# An antibody Fv against Acetobacter YjgF

The starting design is an antibody Fv whose VH and VL loops sit around a short helix of the target, the translation initiation inhibitor YjgF from Acetobacter. All the complexes here are computed, and so is every verdict on binding; nothing is measured.

Target: MTQKQQADRALVKQHTPHLKHITGGFVLSGITAPHIKGLDMAEQCRAALEQGVELLAKQGHALHDVTHILCTVADAENFPSCFPVFRQFFPSISPTMTLMWLKDAPSSQPKIIFELVVQEEMLEAQEEDYAF

Starting design: VH: EVQLQESGPSLVKPSQTLSLTCSVTGDSSSFNFWSWIRKFPGNKLEYMGYIFQGDITYYHPSLKSRISITRDTSKNQHYLQLSSVTTEDTATYYCANFFTDYWGEGTLVTVSA VL: DIVLTQSPATLSVTPGDSVSLSCRASQSVSNYLHWYQQKSHESPRLLIKYASESASGIPSRFSGSGSGTDFTLSINSVETEDFGMYFCQQERSVPYTFGGGTKLEIK

Computed backbone of the complex, before any changes:
Amino acid sequence: MTQKQQADRALVKQHTPHLKHITGGFVLSGITAPHIKGLDMAEQCRAALEQGVELLAKQGHALHDVTHILCTVADAENFPSCFPVFRQFFPSISPTMTLMWLKDAPSSQPKIIFELVVQEEMLEAQEEDYAF
Amino acid sequence: EVQLQESGPSLVKPSQTLSLTCSVTGDSSSFNFWSWIRKFPGNKLEYMGYIFQGDITYYHPSLKSRISITRDTSKNQHYLQLSSVTTEDTATYYCANFFTDYWGEGTLVTVSA
Amino acid sequence: DIVLTQSPATLSVTPGDSVSLSCRASQSVSNYLHWYQQKSHESPRLLIKYASESASGIPSRFSGSGSGTDFTLSINSVETEDFGMYFCQQERSVPYTFGGGTKLEIK
């Protein structure tokens, strides 16, 4: 698969929630606000994280189980309006975070897209991993 | 426990560049949003901007042509540069992390001929 | 920019009095409104976050209320250590902005 084909597939999947199994856990990808029209960055961020909570619950999990967040941002100038939202959903700074920046995203693109990683064996490995 | 401390010159001449350092101890997480805030004489507070992981920055529009915020993660430091200063840039400068609600002690910078 | 207007500019009280400080936003900030205390020669100290949530270690005599555009910080039975400046700050949208402050001083 070419680099362009991988990018095109990633773009299509960014807008549709889906589950992907990994060793020792899973990834919930494509988490966005269900409806983006008329919502600003903070509103889209909140709606996306609320959807993430619902999707995690279907897997028997909660936000405190999330070990890593990939946050794809299409509106960098307004990203700081997400800070109070992040603090409310992640009151302890438990997960690690990767930011990905989308340049020149069209207005039909969600302003923010989440992947939430739950990796239970990484948590066990991390406890023994200081002994791995 | 996160601690922040500002350092730099207390006196800068007009047209020079103000350069400040914020040293951070006790925290190196990727959730750190390292901010600069200043308080003018007369108690007016202004949020100047931030830097976040991946060197993503935000600058107040009124400062955008003169401000630079950078970081050195190996030293747990972030830096403010404000060019072409005037006496109206005289203020107490704070670094802060609004995500964890920690503020530095502040440093008074006077811009005077 | 969202303008935060604090009133009164100065509030003179006797220790033991109960007081209320006002912050009004030029447009809705939902509950993304925070209150800070700043005493002379000190850094700002977060008192109340998200309009009504007490920050860690803050005495129960401090409380906040409001949403949208009208917010109040209440101090029940002011103590001598409470005199100083009080600022509201919004995080709803950039640029983040602060109110002009209310000075709480001894009568």
């Amino acid at each position: 698969m070419t680099q362009k084909q991988q990018a095109d597939r990633a773009l299509v999947k960014q807008h549709t929630p889906h589950l992907k199994h990994i060793t020792g856990g899973f990834v919930l990808s494509g988490i966005t606000a269900p409806h983006i029209k008329g919502l600003d960055m903070a509103e889209q961020c909140r709606a996306a994280l609320e959807q993430g909570v619902e999707l995690l619950a279907k897997q028997g999990h909660a936000l405190h189980d999330v070990t890593h967040i990939l946050c794809t941002v299409a509106d960098a100038e307004n990203f700081p309006s997400c800070f109070p939202v992040f603090r409310q959903f992640f009151p302890s700074i438990s997960p690690t975070m990767t930011l990905m920046w989308l340049k020149d995203a069209p207005s039909s693109q969600p302003k923010i897209i989440f992947e939430l990683v739950v990796q239970e064996e990484m948590l066990e490995a991390q406890e023994e991993d200081y002994a791995f | 426990e996160v601690q922040l401390q500002e350092s730099g010159p207390s006196l800068v001449k007009p047209s020079q560049t103000l350069s400040l350092t914020c040293s951070v101890t006790g925290d190196s997480s990727s959730f750190n949003f390292w901010s600069w805030i200043r308080k003018f004489p007369g108690n007016k507070l202004e949020y100047m901007g931030y830097i976040f992981q991946g060197d993503i920055t935000y600058y107040h529009p009124s400062l955008k042509s003169r401000i630079s915020i950078t970081r050195d993660t190996s030293k747990n430091q972030h830096y403010l540069q404000l060019s072409s200063v005037t006496t109206e840039d005289t203020a107490t400068y704070y670094c802060a992390n609004f995500f964890t609600d920690y503020w530095g002690e502040g440093t008074l910078v006077t811009v005077s001929a | 920019d969202i303008v935060l207007t604090q009133s009164p500019a100065t509030l003179s009280v006797t220790p033991g009095d109960s007081v209320s400080l006002s912050c009004r936003a030029s447009q809705s900030v939902s509950n993304y409104l925070h209150w800070y205390q700043q005493k002379s020669h000190e850094s700002p100290r977060l008192l109340i976050k998200y309009a009504s949530e007490s920050a860690s270690g803050i005495p129960s005599r401090f409380s906040g209320s409001g949403s949208g555009t009208d917010f109040t910080l209440s101090i029940n039975s002011v103590e001598t250590e409470d005199f100083g400046m009080y600022f509201c700050q919004q995080e709803r949208s950039v640029p983040y902005t602060f109110g002009g402050g209310t000075k709480l001083e001894i009568k």

Numbering runs sequentially along each chain, with no antibody scheme. Binder residues carry VH or VL, and the others belong to the target.

VH supplies mostly hydrophobic contacts. VH Phe33 and VH Tyr50 lie against Phe83 on the helix, VH Phe31 against Ile93 and Met97, and VH Phe52 against Phe79 and Leu99. VL adds charge: VL Glu91 pairs with Arg87, and VL Arg92 with Asp40 and Glu43. Each candidate is made from the best design so far, called the parent, and compared with it.

## The rim and the helix face

Does VL E53K enhance binding to the target?

Prediction: No, it reduces binding. VL Glu53, in CDR-L2, only grazes Gln88, and the lysine finds no stable partner. So small a loss hardly explains the result. A positive charge may be unwelcome on a face that presents Arg46 and Arg87. The parent stays.

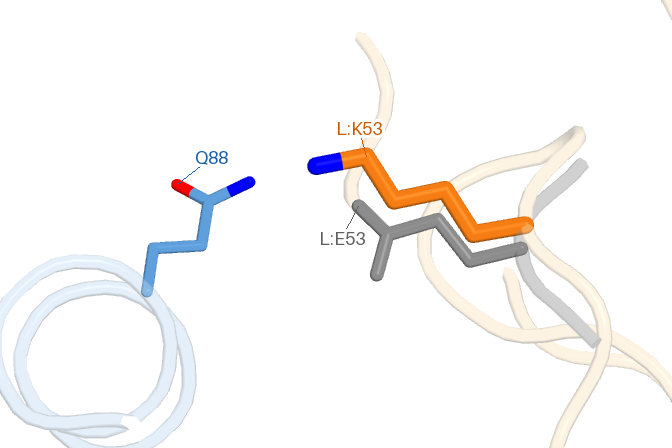
VL E53K near Gln88, with the old side chain in gray, the new one in orange and target residues in blue. Here and below, any dashes link polar atoms that lie close in one sampled model; some don't hold up in repeat predictions, and the text doesn't count them.

Is binding lower or higher after VH F33H + F52I + T100S?

Prediction: Much lower. In the parent, VH Phe33 rests on Phe83, VH Phe52 covers Phe79 and Leu99, and VH Thr100 brushes Ile93. The candidate cannot be placed reliably on the target. Replacing both phenyl rings plausibly undermines the hydrophobic packing, though no single mutation can be blamed. All three are dropped.

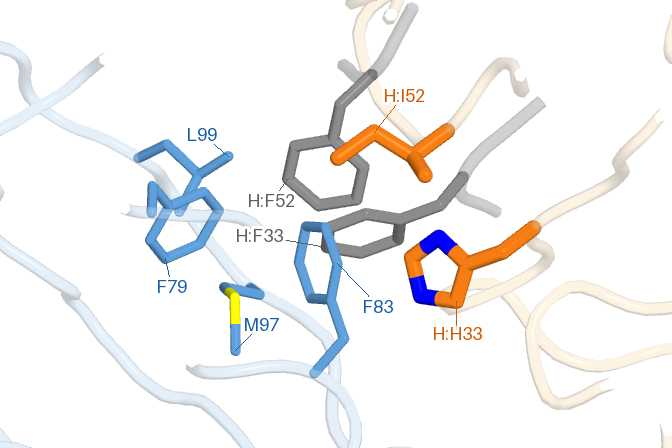
VH F52I and F33H with Phe79, Phe83, Met97 and Leu99.

Does VL R92H + Y96D make this Fv a weaker binder?

Prediction: Yes, weaker. These CDR-L3 mutations remove the salt bridges from VL Arg92 to Asp40 and Glu43, along with the packing and backbone hydrogen bond from VL Tyr96 to Pro80. Histidine is shorter than arginine and mostly uncharged, and aspartate has no ring to lay against proline. Neither holds a contact. The Fv shifts, and fresh VH contacts apparently fail to compensate, so the parent is kept.

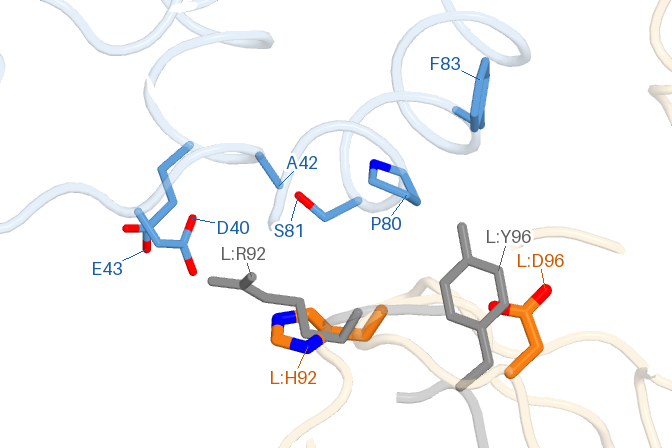
VL R92H and Y96D with Asp40, Glu43, Pro80 and neighboring target residues.

## The hydrophobic patch and Arg87

What does VH F31W + F98L do to the strength of the complex?

Prediction: It strengthens it. Where VH Phe31 touches Ile93 and Met97, the tryptophan in CDR-H1 spreads across Ile69, Phe86, Phe90, Ser94, Pro95 and Met97. It also hydrogen-bonds to the Pro95 backbone, which a phenyl ring cannot do. VH Leu98, in CDR-H3, keeps the backbone hydrogen bond to Arg87. The contacts point to tryptophan as the likelier cause, but it is not tested alone. This candidate becomes the parent.

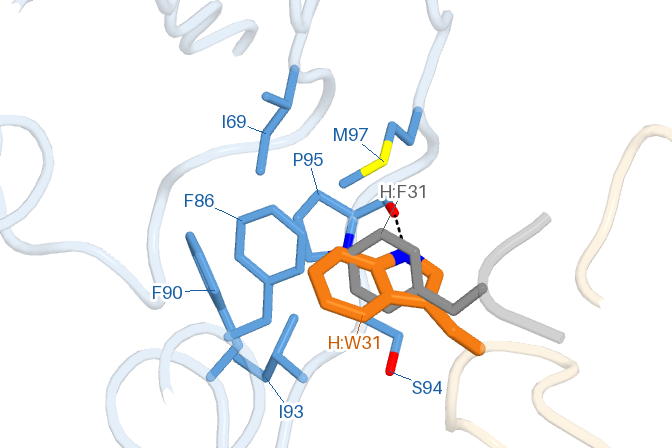
VH F31W among Ile69, Phe86, Phe90, Ile93, Ser94, Pro95 and Met97.

Should VL E91D be avoided?

Prediction: No, it boosts binding. Both acids sit against Pro84 and form a salt bridge with Arg87, so the contacts alone do not explain the gain. Aspartate is one methylene shorter and may hold the same charge in place with less strain or flexibility. VL Asp91 is carried forward.

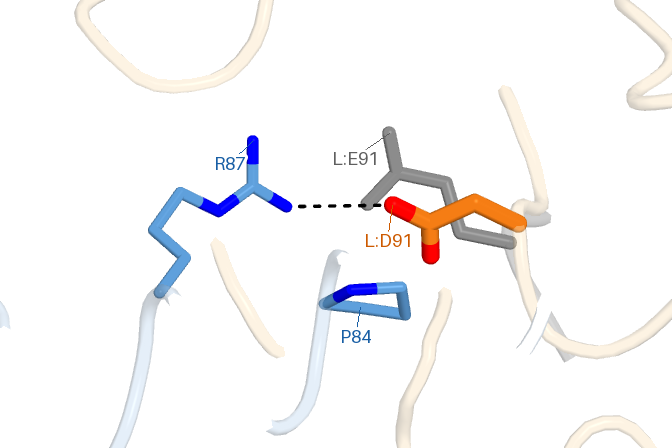
VL E91D beside Pro84 and Arg87.

Would the Fv bind better or worse after VH W31F + I56L + VL D91E?

Prediction: Far worse. Back as phenylalanine, VH position 31 reaches only Pro95 and Met97 and loses its hydrogen bonds to the target backbone. VH Leu56 meets Trp101 as the isoleucine does, and VL Glu91 still pairs with Arg87. The drop fits a preference for tryptophan and aspartate, although their shares cannot be separated from that of the leucine. The parent is unchanged.

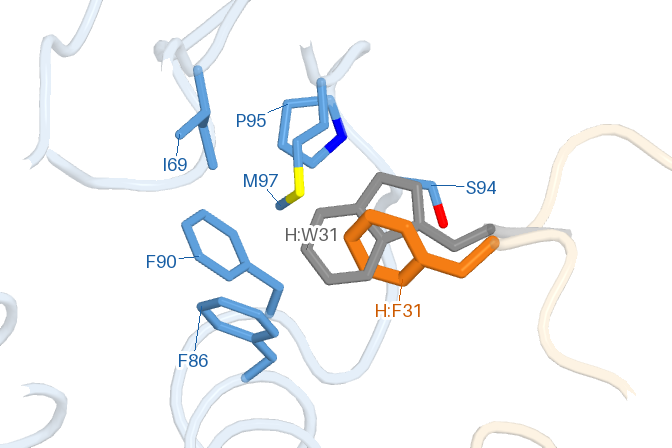
VH W31F with Ile69, Phe86, Phe90, Ser94, Pro95 and Met97.

Does VH F33Q + VL N31D + P95S enhance binding?

Prediction: Yes, it does. VH Gln33 still lies against Phe83, and its amide adds a hydrogen bond to Arg87, while the backbone bond from VH Leu98 to that arginine disappears. In CDR-L1, VL Asn31 only skims Gln88, whereas the aspartate forms a salt bridge with Arg46. VL position 95 stays out of contact. Better pairing with the target's arginines is a plausible reason for the gain, but the credit belongs to the set. All three mutations enter the parent.

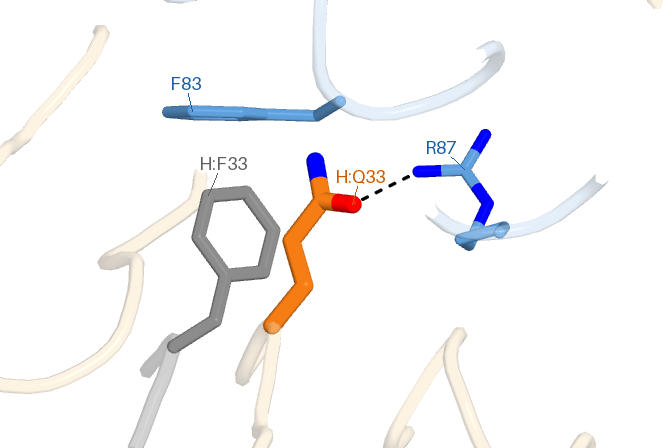
VH F33Q beside Phe83 and Arg87.

## CDR-H2 and the VL contacts

Is binding lower or higher after VH G54F + D55I?

Prediction: Much lower. Neither position holds a steady contact before or after, so the effect is probably indirect. Glycine and aspartate often favor tight turns, and bulky hydrophobic replacements may distort CDR-H2. Elsewhere, the links from VH Gln33 to Arg87 and from VL Asp31 to Arg46 are lost, though other hydrogen bonds form. The pair is discarded.

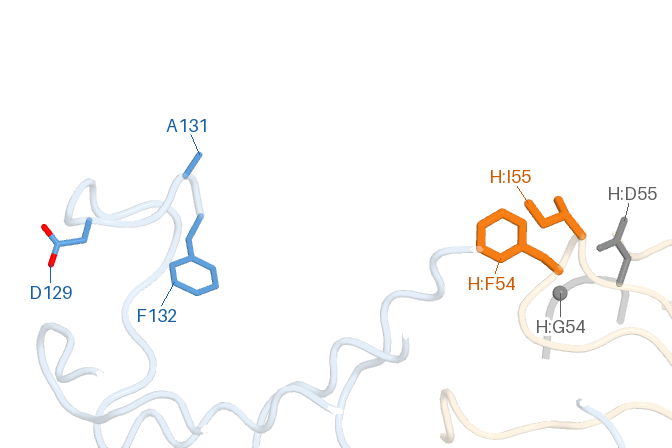
VH D55I and G54F, shown with Asp129, Ala131 and Phe132.

Does VH F52L + VL Y32R + K49E weaken the binder?

Prediction: Yes, greatly. In this parent, VH Phe52 rests on Phe83 and Met97, and VL Tyr32 on Pro84 and Val85. VL Lys49 is a framework residue with no lasting target contact. The candidate has no dependable docked arrangement. Losing both rings and bringing an arginine toward the target's own arginines could each hurt, but the causes remain entangled. The parent stands.

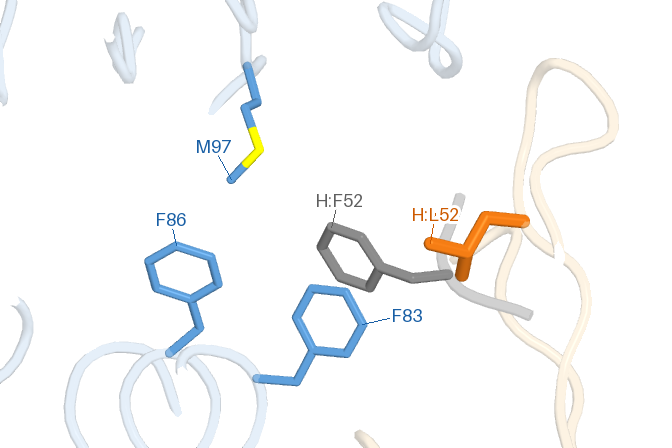
VH F52L, laid onto the parent's pose, with Phe83, Phe86 and Met97.

What does VH F52R do to the strength of the complex?

Prediction: It weakens it sharply. The arginine abandons Phe83 and Met97 for a salt bridge with Asp40, and the Fv docks differently. This mutation comes alone, so it shows directly that the position matters. A charged group probably suits the original nonpolar surface poorly, and the new ion pair does not make up for it. VH Phe52 stays.

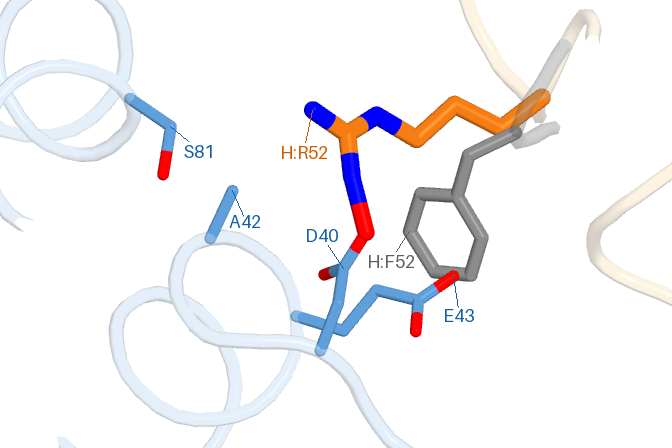
VH F52R with Asp40, Ala42, Glu43 and Ser81, the parent laid onto the new pose.

Should VH Y50F + VL Y50L + R92K be avoided?

Prediction: Yes, binding drops steeply. VH Phe50 preserves the packing on Pro80 and Phe83. VL Leu50 still touches Gln88 but, lacking a hydroxyl, loses the hydrogen bonds to the Pro84 and Gln88 backbone. VL Lys92 keeps the positive charge yet holds neither Asp40 nor Glu43, which suggests that arginine's reach and broad guanidinium group matter. The Fv also shifts, further blurring individual blame. None of the three is retained.

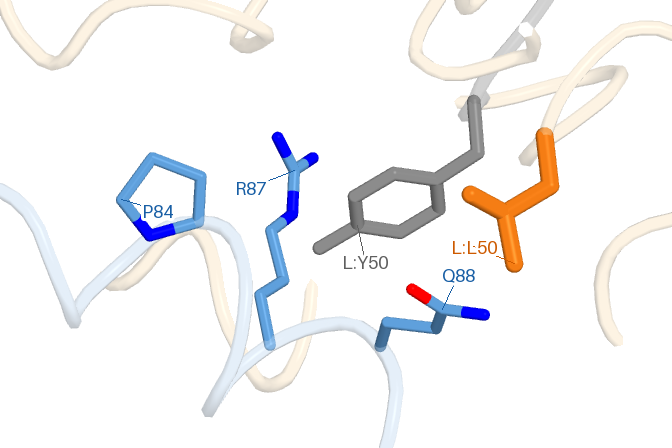
VL Y50L beside Pro84, Arg87 and Gln88.

## The edges of the site

Would the Fv bind better or worse after VH S30G + F52E?

Prediction: Much worse, apparently. Glycine gives up the hydrogen bond from VH Ser30 to the Ser94 backbone. VH Glu52 leaves Phe83 and Met97 and only skirts Leu99 and Trp101. The pose moves, and VH Gln33 and VL Asp31 lose their arginine partners. As with F52R, a charge seems a poor substitute for the phenyl ring. The parent remains.

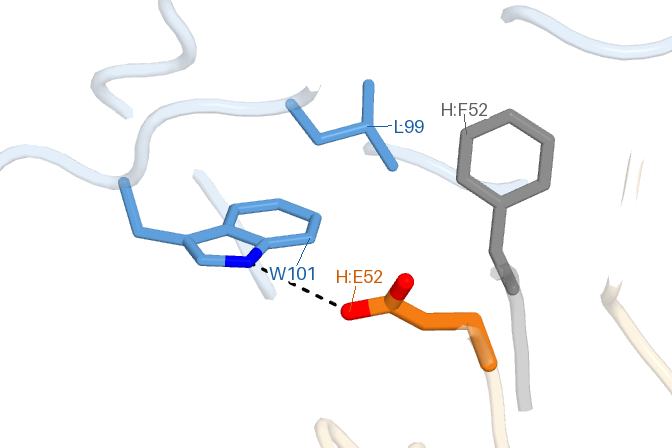
VH F52E with Leu99 and Trp101, the parent laid onto the new pose.

Does VL D31Q + Y50S enhance binding?

Prediction: No, it reduces binding greatly. Neutral VL Gln31 makes only glancing contact with Arg46 and Gln88, and the salt bridge is gone. VL Ser50 touches Gln88 but seems too short to reproduce tyrosine's hydrogen bonds to the helix backbone. VL Arg92 also loses Glu43. Either mutation could be responsible, and neither is kept.

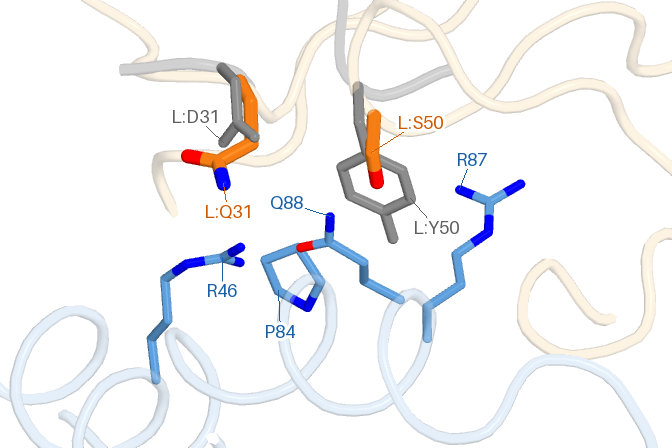
VL Y50S and D31Q with Arg46, Pro84, Arg87 and Gln88.

Is binding lower or higher after VH S30G alone?

Prediction: Neither; it is essentially the same. The serine's hydrogen bond to Ser94 disappears, but the backbone of VH Trp31 bonds to that residue instead, perhaps compensating. This implicates F52E as the main problem in the earlier pair. With no clear gain, the parent keeps VH Ser30.

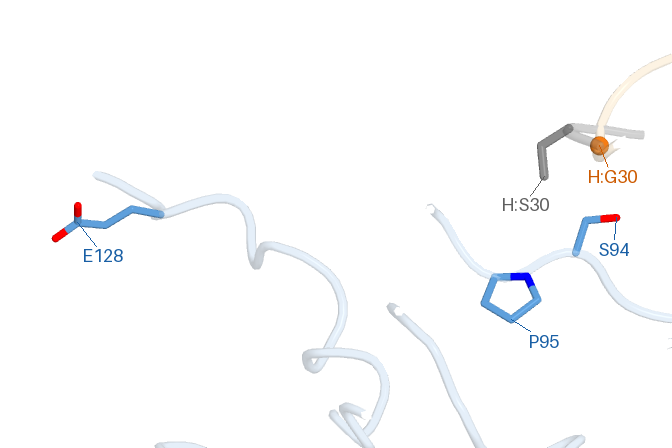
VH S30G with Ser94, Pro95 and Glu128.

## The whole interface

The best design carries VH F31W + F33Q + F98L and VL N31D + E91D + P95S. It is predicted to bind far better than the start, with a confidently modelled interface.

Final design: VH: EVQLQESGPSLVKPSQTLSLTCSVTGDSSSWNQWSWIRKFPGNKLEYMGYIFQGDITYYHPSLKSRISITRDTSKNQHYLQLSSVTTEDTATYYCANLFTDYWGEGTLVTVSA VL: DIVLTQSPATLSVTPGDSVSLSCRASQSVSDYLHWYQQKSHESPRLLIKYASESASGIPSRFSGSGSGTDFTLSINSVETEDFGMYFCQQDRSVSYTFGGGTKLEIK

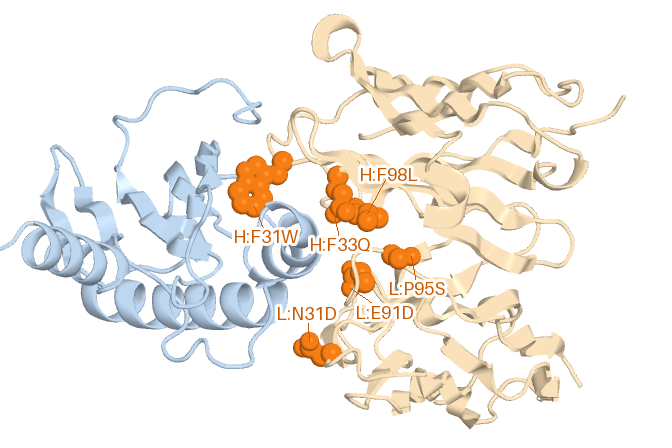
The final complex, with the target in pale blue, the binder in pale orange and side chains that differ from the start as orange spheres.

Against this target, the predictions favor hydrophobic packing on the VH side. Tryptophan at VH 31 covers the patch around Phe86, Phe90 and Met97 and bonds to the Pro95 backbone. Phenylalanine at VH 52 meets Phe83 and Met97, and every candidate replacing it fares much worse. VH Tyr50, VH Phe99 and VL Tyr32 line the helix, though their individual worth is not isolated.

Around that packing, the predictions favor matched polar partners: aspartate at VL 91 and glutamine at VH 33 for Arg87, aspartate at VL 31 for Arg46, arginine at VL 92 for Asp40 and Glu43, and tyrosine at VL 50 for the helix backbone. Of these, only VL Asp91 is tested alone. VH 30 tolerates glycine. The predictions argue against either charge at VH 52, lysine at VL 53, and bulky hydrophobic residues placed together at VH 54 and 55.